# Tuning a nanobody against flagellar FliJ

The target is FliJ from Pseudochelatococcus, a helical protein associated with the bacterial flagellar export machinery. The site considered here lies along its helices, where hydrophobic side chains sit among charged and polar ones.

Target sequence: MGDRLKKIERVVEVQRQLKRLTEWKLALLRRDEAGLRNAQQQLIGQLNDGSVHHGLFVGAMSRRLSRLSSEEEALRETGKALQARIVDESMRLKRTERLAQNMARDAEAHSERVGLERIVEAGVARKDDSLA

Starting nanobody sequence: EVQLAESGGGLVEPGGSLRLSCAASGRTSSIHVMGWGRQAPGKQRELVATINRGGSTYYVDSVKGRFTISRDNAKNTVYLQMNSLKPEDTAVYYCNAMPYYNIDPLGDSWGQGTQVTVSS

Modelled complex:
């Protein structure tokens, strides 16, 4: 009766939770990406204001800036992949939701037909009794 | 493969405190973000607090000022100090570990969860 519908509705819920978790991962990654960008801007500002007068210190800051830039680029590429996954998960979820809706509508239509058949059968039986 | 071991849940009165711990083992070198999610009965799981390898933290608004996340990178352990607990904090709390470059959902690790119950 409703076993398949219950299973599909459970799949819908699992797919919703998976999509939410992927969205949270992207949001956290975006926060980390922004932090790396801010750190780079702070280092660039320190290099530009002339407060750094020693070559070894400038070298260390340049190496740190290069590492931050590389890390930011890696996060940006991962973010593109996560966003593409969210699109895929959204499409899969919409298909499963439509299946669940169609199955629920079919179950409702069946229940209405069974109910009408019982009303007709009760009417026939009542008519037979009254002829007696 | 990362295994997460949670501890510290329990029953506490409103206004009380609990400290959750989560130790990571296995392939921990790829872990960049660790944190905690929670799921109350009949509700969707929500992210509560995270901390990255560099120590930057994020909190959901409902716990700011009450919860503090910290991390011991040498032990691959994350802690959640929960103060001023409210009944609405009642949930199963899940430890989470996220790799930096892994988009595979199976690459994210979640613990089995620990029950936190706040009631009088």
């Amino acid at each position: 009766m409703g076993d398949r519908l219950k299973k599909i509705e459970r799949v819908v819920e699992v797919q919703r939770q998976l999509k939410r978790l992927t969205e949270w991962k992207l949001a956290l990654l975006r926060r980390d990406e922004a932090g790396l960008r801010n750190a780079q801007q702070q280092l660039i500002g320190q290099l530009n204001d002339g407060s750094v007068h020693h070559g070894l210190f400038v070298g260390a800051m340049s190496r740190r800036l290069s590492r931050l830039s590389s890390e930011e680029e890696a996060l940006r590429e991962t973010g593109k992949a996560l966003q593409a996954r969210i699109v895929d998960e959204s499409m899969r979820l919409k298909r499963t939701e439509r299946l669940a809706q169609n199955m629920a509508r079919d179950a409702e239509a069946h229940s209405e037909r069974v109910g009408l058949e019982r009303i007709v059968e009760a009417g026939v039986a009542r008519k037979d009794d009254s002829l007696a | 493969e990362v295994q997460l071991a949670e501890s510290g849940g329990g029953l506490v009165e409103p206004g009380g405190s609990l400290r959750l711990s989560c130790a990571a083992s296995g392939r921990t070198s790829s872990i960049h973000v660790m944190g905690w999610g929670r799921q109350a009965p009949g509700k969707q799981r929500e992210l509560v607090a995270t901390i990255n390898r560099g120590g930057s933290t994020y909190y959901v608004d409902s716990v700011k000022g009450r919860f503090t996340i910290s991390r011991d990178n040498a032990k691959n352990t994350v802690y959640l100090q929960m103060n001023s607990l409210k009944p609405e904090d009642t949930a199963v709390y899940y430890c989470n570990a996220m790799p930096y470059y892994n988009i595979d959902p199976l690459g994210d690790s979640w613990g089995q969860g620990t029950q936190v119950t706040v009631s009088s």

Numbering runs sequentially along each chain, without an antibody scheme. All structures and outcomes below are computed predictions, and none has been checked by experiment. Each mutant carries one replacement in the binder and is compared with the working design, the best sequence so far.

## The CDR2 and CDR3 loops

The starting nanobody has no reliably modelled position on FliJ, so its contacts are unknown. D104I exchanges an acidic CDR3 side chain for a branched hydrophobic one. It is expected to hurt and is dropped. The mutant's placement is also uncertain, so contacts offer no explanation.

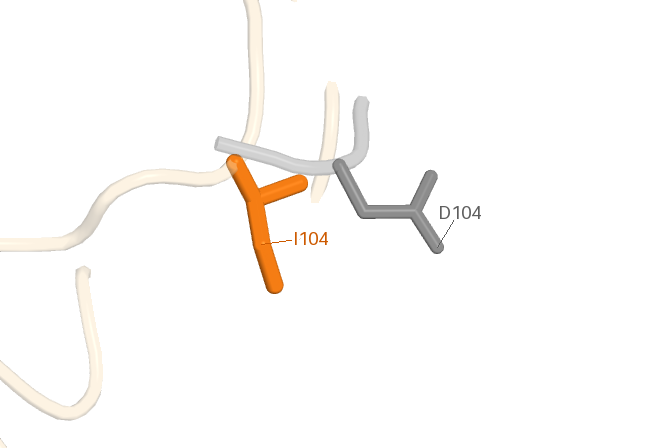
D104I, with the old binder overlaid on the new pose, the old side chain gray and the new one orange; target residues, blue in close-ups, are too distant to appear. The close-ups each come from a single predicted structure, whose polar contacts are dashed; the text follows the consensus of the predictions, so the two can differ.

N52Y puts a large aromatic ring in place of a small CDR2 amide. The predicted effect is negative, and N52 stays. Without a dependable pose, the cause remains open.

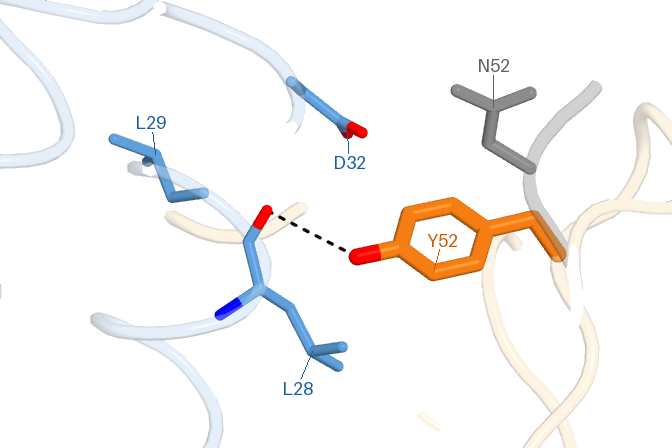
N52Y beside target L28, L29 and D32.

Y100F removes the hydroxyl from a CDR3 tyrosine while keeping its ring. The score is essentially unchanged and the pose still unresolved, so the working design keeps Y100.

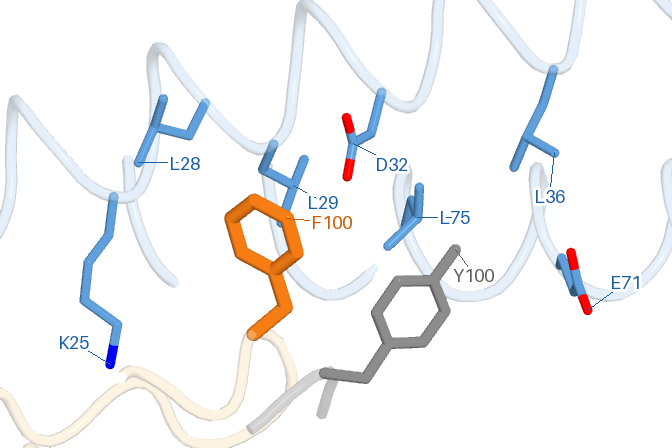
Y100F among target residues including K25, L28, L29, D32 and L75.

P105E trades a rigid CDR3 proline for a flexible, acidic residue. This mutant is inferior by the score and is set aside. Either charge or backbone freedom could matter, but there is no trustworthy complex to consult.

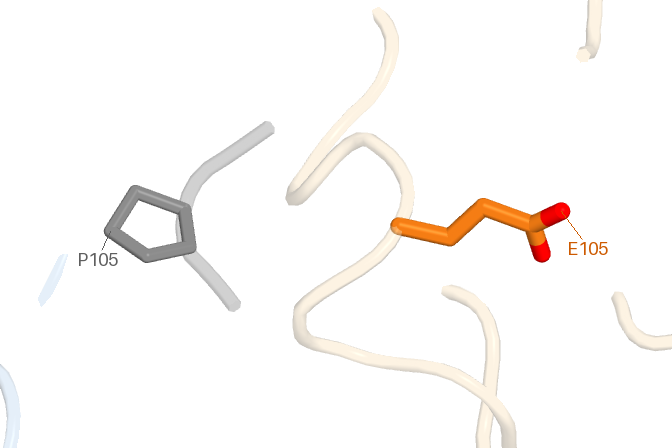
P105E, with the old binder overlaid on the new pose and no target residue near enough to draw.

T50I makes a CDR2 side chain larger and nonpolar. The predicted effect is neutral, and T50 remains. The nanobody still has no settled position.

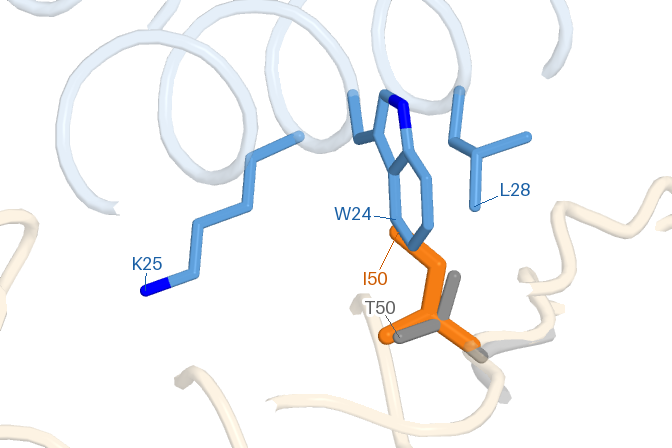
T50I near target W24, K25 and L28, with the old binder overlaid on the new pose.

D104G removes the CDR3 aspartate's side chain altogether, loosening the backbone. The replacement is expected to hurt and is discarded, with the docking still uncertain.

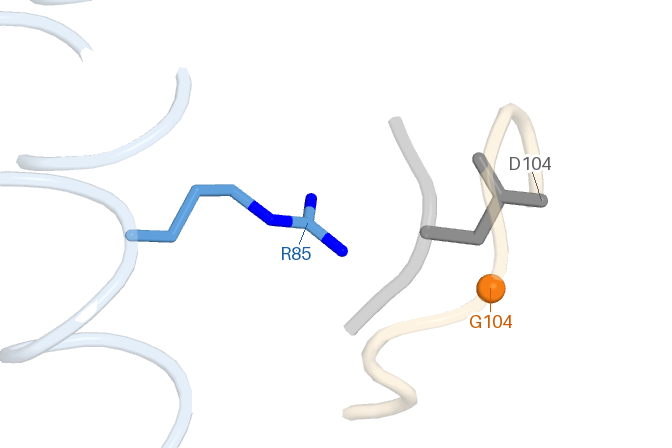
D104G beside target R85.

D104Q keeps that position polar but removes its charge. It is inferior by the score and yields no reliable pose. Isoleucine, glycine and glutamine all fall short of aspartate, which suggests that the negative charge is useful. D104 stays.

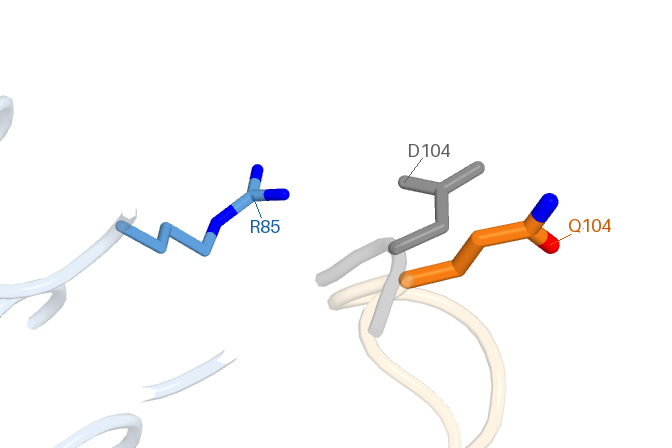
D104Q beside target R85.

Y58R exchanges a CDR2 aromatic residue, whose partners are unknown, for a long, positively charged one. The predicted effect is strongly positive, and this mutant becomes the working design. The nanobody now has a well-defined pose, with R58 lying against target W24 and L28. Arginine may suit this patch because its aliphatic stem can meet leucine while its charged end favors a tryptophan ring. With no dependable earlier pose to compare, that explanation is tentative.

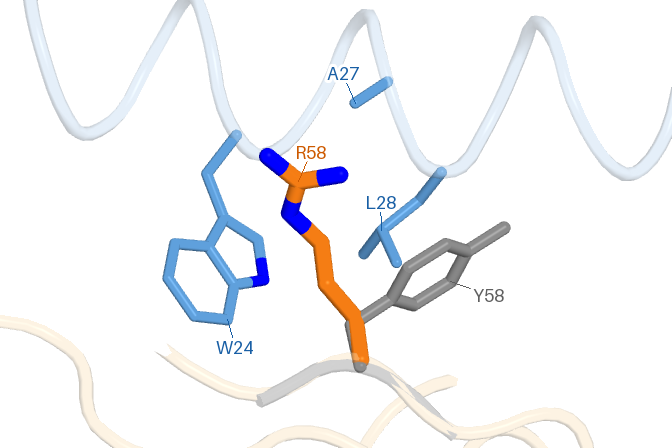
Y58R near target W24, A27 and L28, with the old binder overlaid on the new pose.

## CDR3 along the target helices

Y101D puts a short acid in place of a CDR3 tyrosine that rests against target L29 and L75. It is expected to hurt greatly and is rejected. D101 holds no steady contact with FliJ. Binder S56 also loses its hydrogen bond to target R31, and binder P105 loses contact with target R85.

Binder T50 and N52 gain contacts with target L28 and D32, respectively, while binder R58 comes near the similarly charged target R31. The likely problem is that aspartate cannot cover the leucines as a ring does, and the disturbance spreads across the interface.

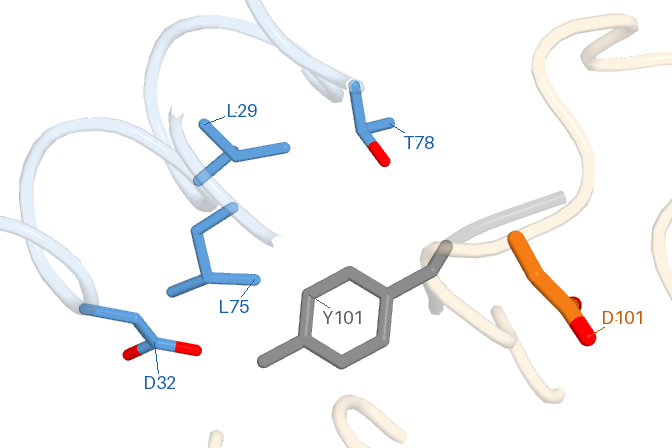
Y101D with target L29, D32, L75 and T78.

P99N replaces a CDR3 proline that has no consistent target contact. The mutant is superior by the score, and P99N joins Y58R in the working design. The backbone of N99 forms a hydrogen bond with target K25, and binder T50 and M98 now meet target L28, although binder R58 approaches the positive target R31. Removing proline's constraint probably lets the backbone settle more favorably.

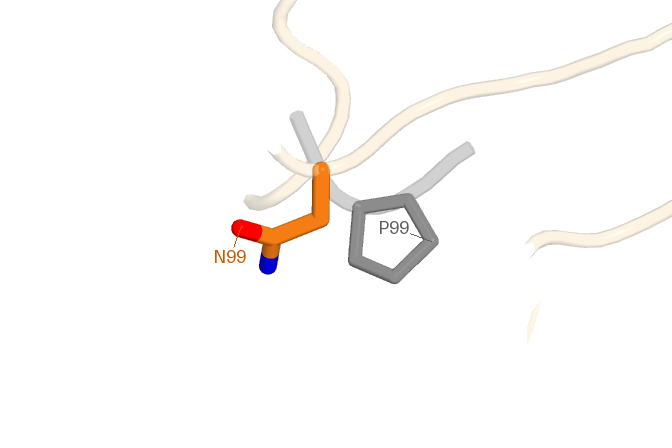
P99N, with no target residue near enough to draw.

L106I moves the branch point of a CDR3 side chain that touches target L18. It is expected to make little difference, and L106 is kept. I106 has no steady target contact, and binder P105 loses contact with target L21, so these interactions appear to contribute little.

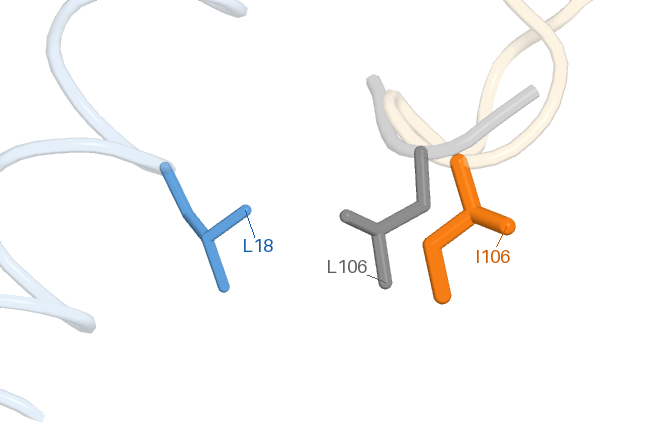
L106I beside target L18.

N99G strips the side chain from the residue whose backbone bonds to target K25. The two designs are level by the score, so N99 stays. G99 preserves the hydrogen bond, though binder M98 no longer meets target L28. Since glycine serves about as well as asparagine, the earlier gain probably comes from losing proline rather than acquiring an amide.

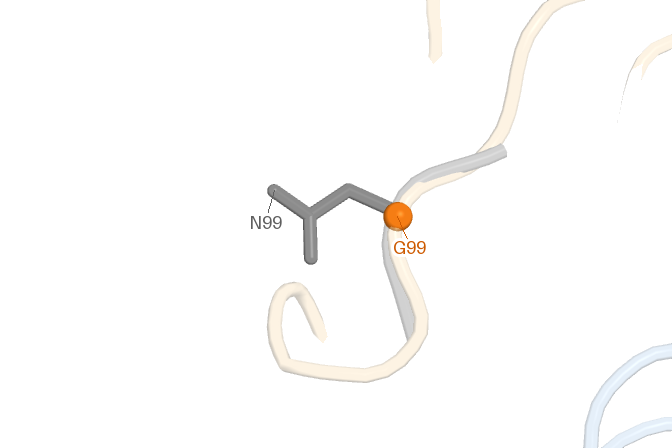
N99G, with no target residue close enough to appear.

## Around target W24 and L28

T50V swaps a hydroxyl for a methyl group in CDR2, where threonine hydrogen-bonds to target W24 and sits against both W24 and L28. The predicted effect is positive, and V50 is carried forward. Valine gives up the hydrogen bond but stays in contact with both residues.

The framework contacts change too: binder Q44 meets target V14, while binder L47 gains a backbone hydrogen bond to target Q17 and touches target R20. In exchange, binder T57 loses its backbone bond to target R31, and binder M98 and W110 lose contact with target L28 and L21, respectively. A compact nonpolar residue plausibly suits this hydrophobic patch, though the wider shifts may contribute. The neutral T50I involves a larger side chain in a design without a settled pose, so it is not a direct comparison.

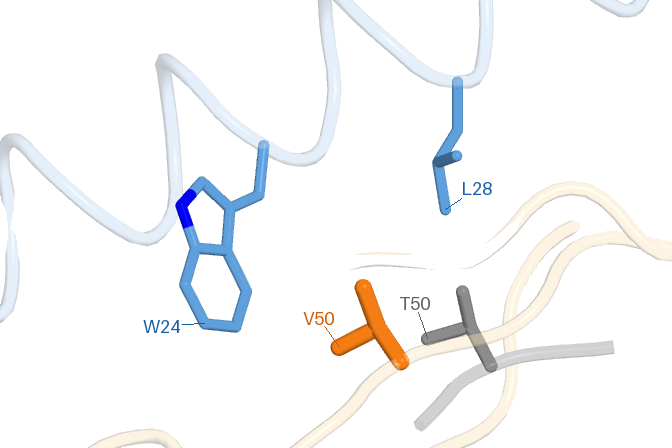
T50V against target W24 and L28.

Y100H places a smaller, more polar ring in CDR3. The tyrosine lies against target K25, L28, L29, D32 and L75, and hydrogen-bonds to D32 and the backbone of L28 and L29. The mutant is far inferior by the score and is discarded. H100 touches only target A74 and L75, and binder Y101 loses contact with target A74 and T78. Histidine seems unable to span the surface that tyrosine covers. Because the neutral Y100F predates a reliable pose, the hydroxyl's own contribution remains unclear.

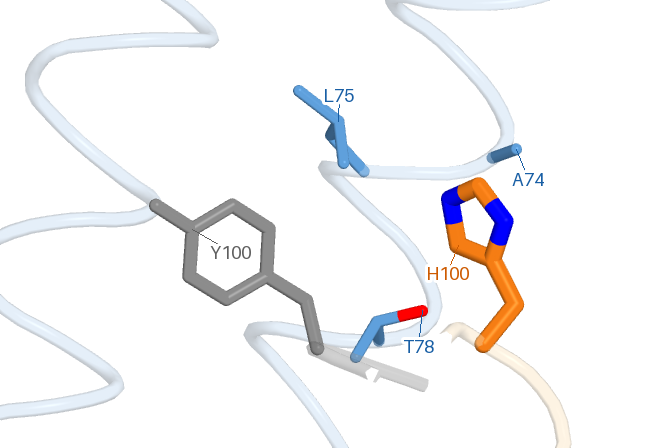
Y100H near target A74, L75 and T78, with the old binder overlaid on the new pose.

## Beside the main CDR contacts

I103T shortens a CDR3 side chain and makes it more polar. The isoleucine touches target A81 and L82, and its backbone hydrogen-bonds to target R85. The predicted effect is neutral, so I103 stays. T103 loses the A81 contact but retains L82 and the backbone bond, which may be enough at this position.

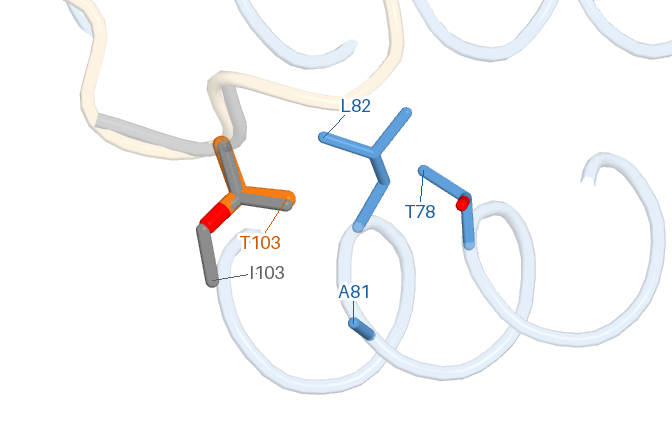
I103T with target T78, A81 and L82.

Y59T shrinks a CDR2 tyrosine that only grazes target W24. It is expected neither to help nor to hurt, and Y59 is retained. T59 makes similarly faint contact, while binder Q44 gains a contact with target R10. The ring probably adds little to this interface.

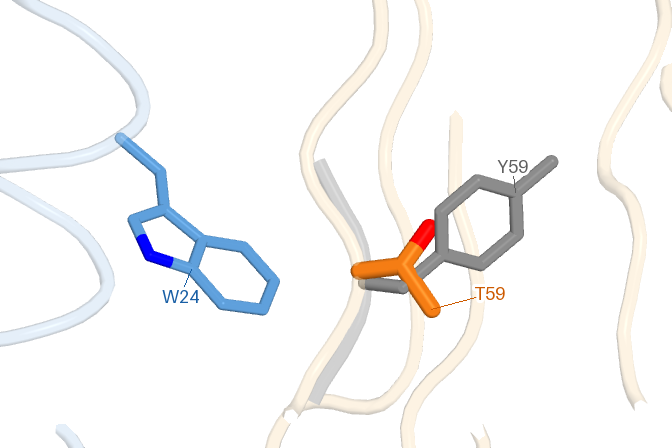
Y59T beside target W24.

## The whole interface

The best design carries Y58R/P99N/T50V. It is far superior to the start by the score, and its interface is modelled with confidence.

Final sequence: EVQLAESGGGLVEPGGSLRLSCAASGRTSSIHVMGWGRQAPGKQRELVAVINRGGSTRYVDSVKGRFTISRDNAKNTVYLQMNSLKPEDTAVYYCNAMNYYNIDPLGDSWGQGTQVTVSS

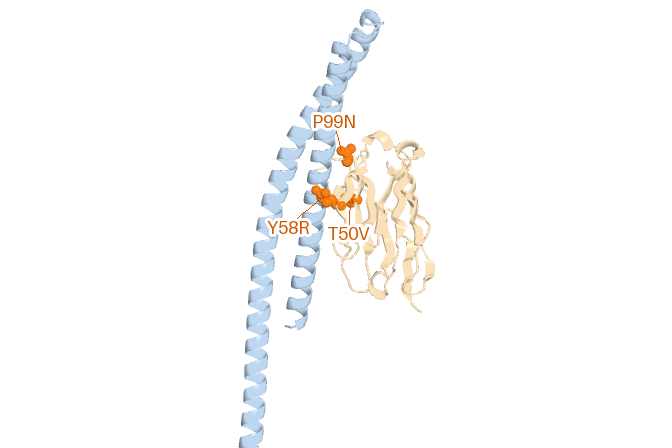
The final complex, with FliJ pale blue, the nanobody pale orange and the side chains of Y58R/P99N/T50V as orange spheres.

The predictions favor a binder that covers FliJ's hydrophobic helical surface and meets the surrounding charges with polar groups. In CDR2, that means arginine at 58 against target W24 and a compact nonpolar residue at 50 against target W24 and L28. Binder N52 and S56 add hydrogen bonds to target D32 and R31, respectively, and framework L47 extends the contact over target R20, L21 and W24.

In CDR3, the predictions favor large aromatic residues: Y100 reaching from target L28 and D32 to L75, and Y101 against target A74, L75 and T78. They also favor an acid at 104, where aspartate forms a salt bridge with target R85, and proline at 105 against target L18, L21 and R85. Binder D108 pairs with target K25, though no mutant probes it. Position 99 accepts asparagine or glycine, and positions 59, 103 and 106 tolerate the replacements tried.

The choices the predictions disfavor in the binder are proline at 99, histidine at 100 and aspartate at 101. On weaker structural evidence, they also argue against tyrosine at 52, glutamate at 105 and removing the charge at 104.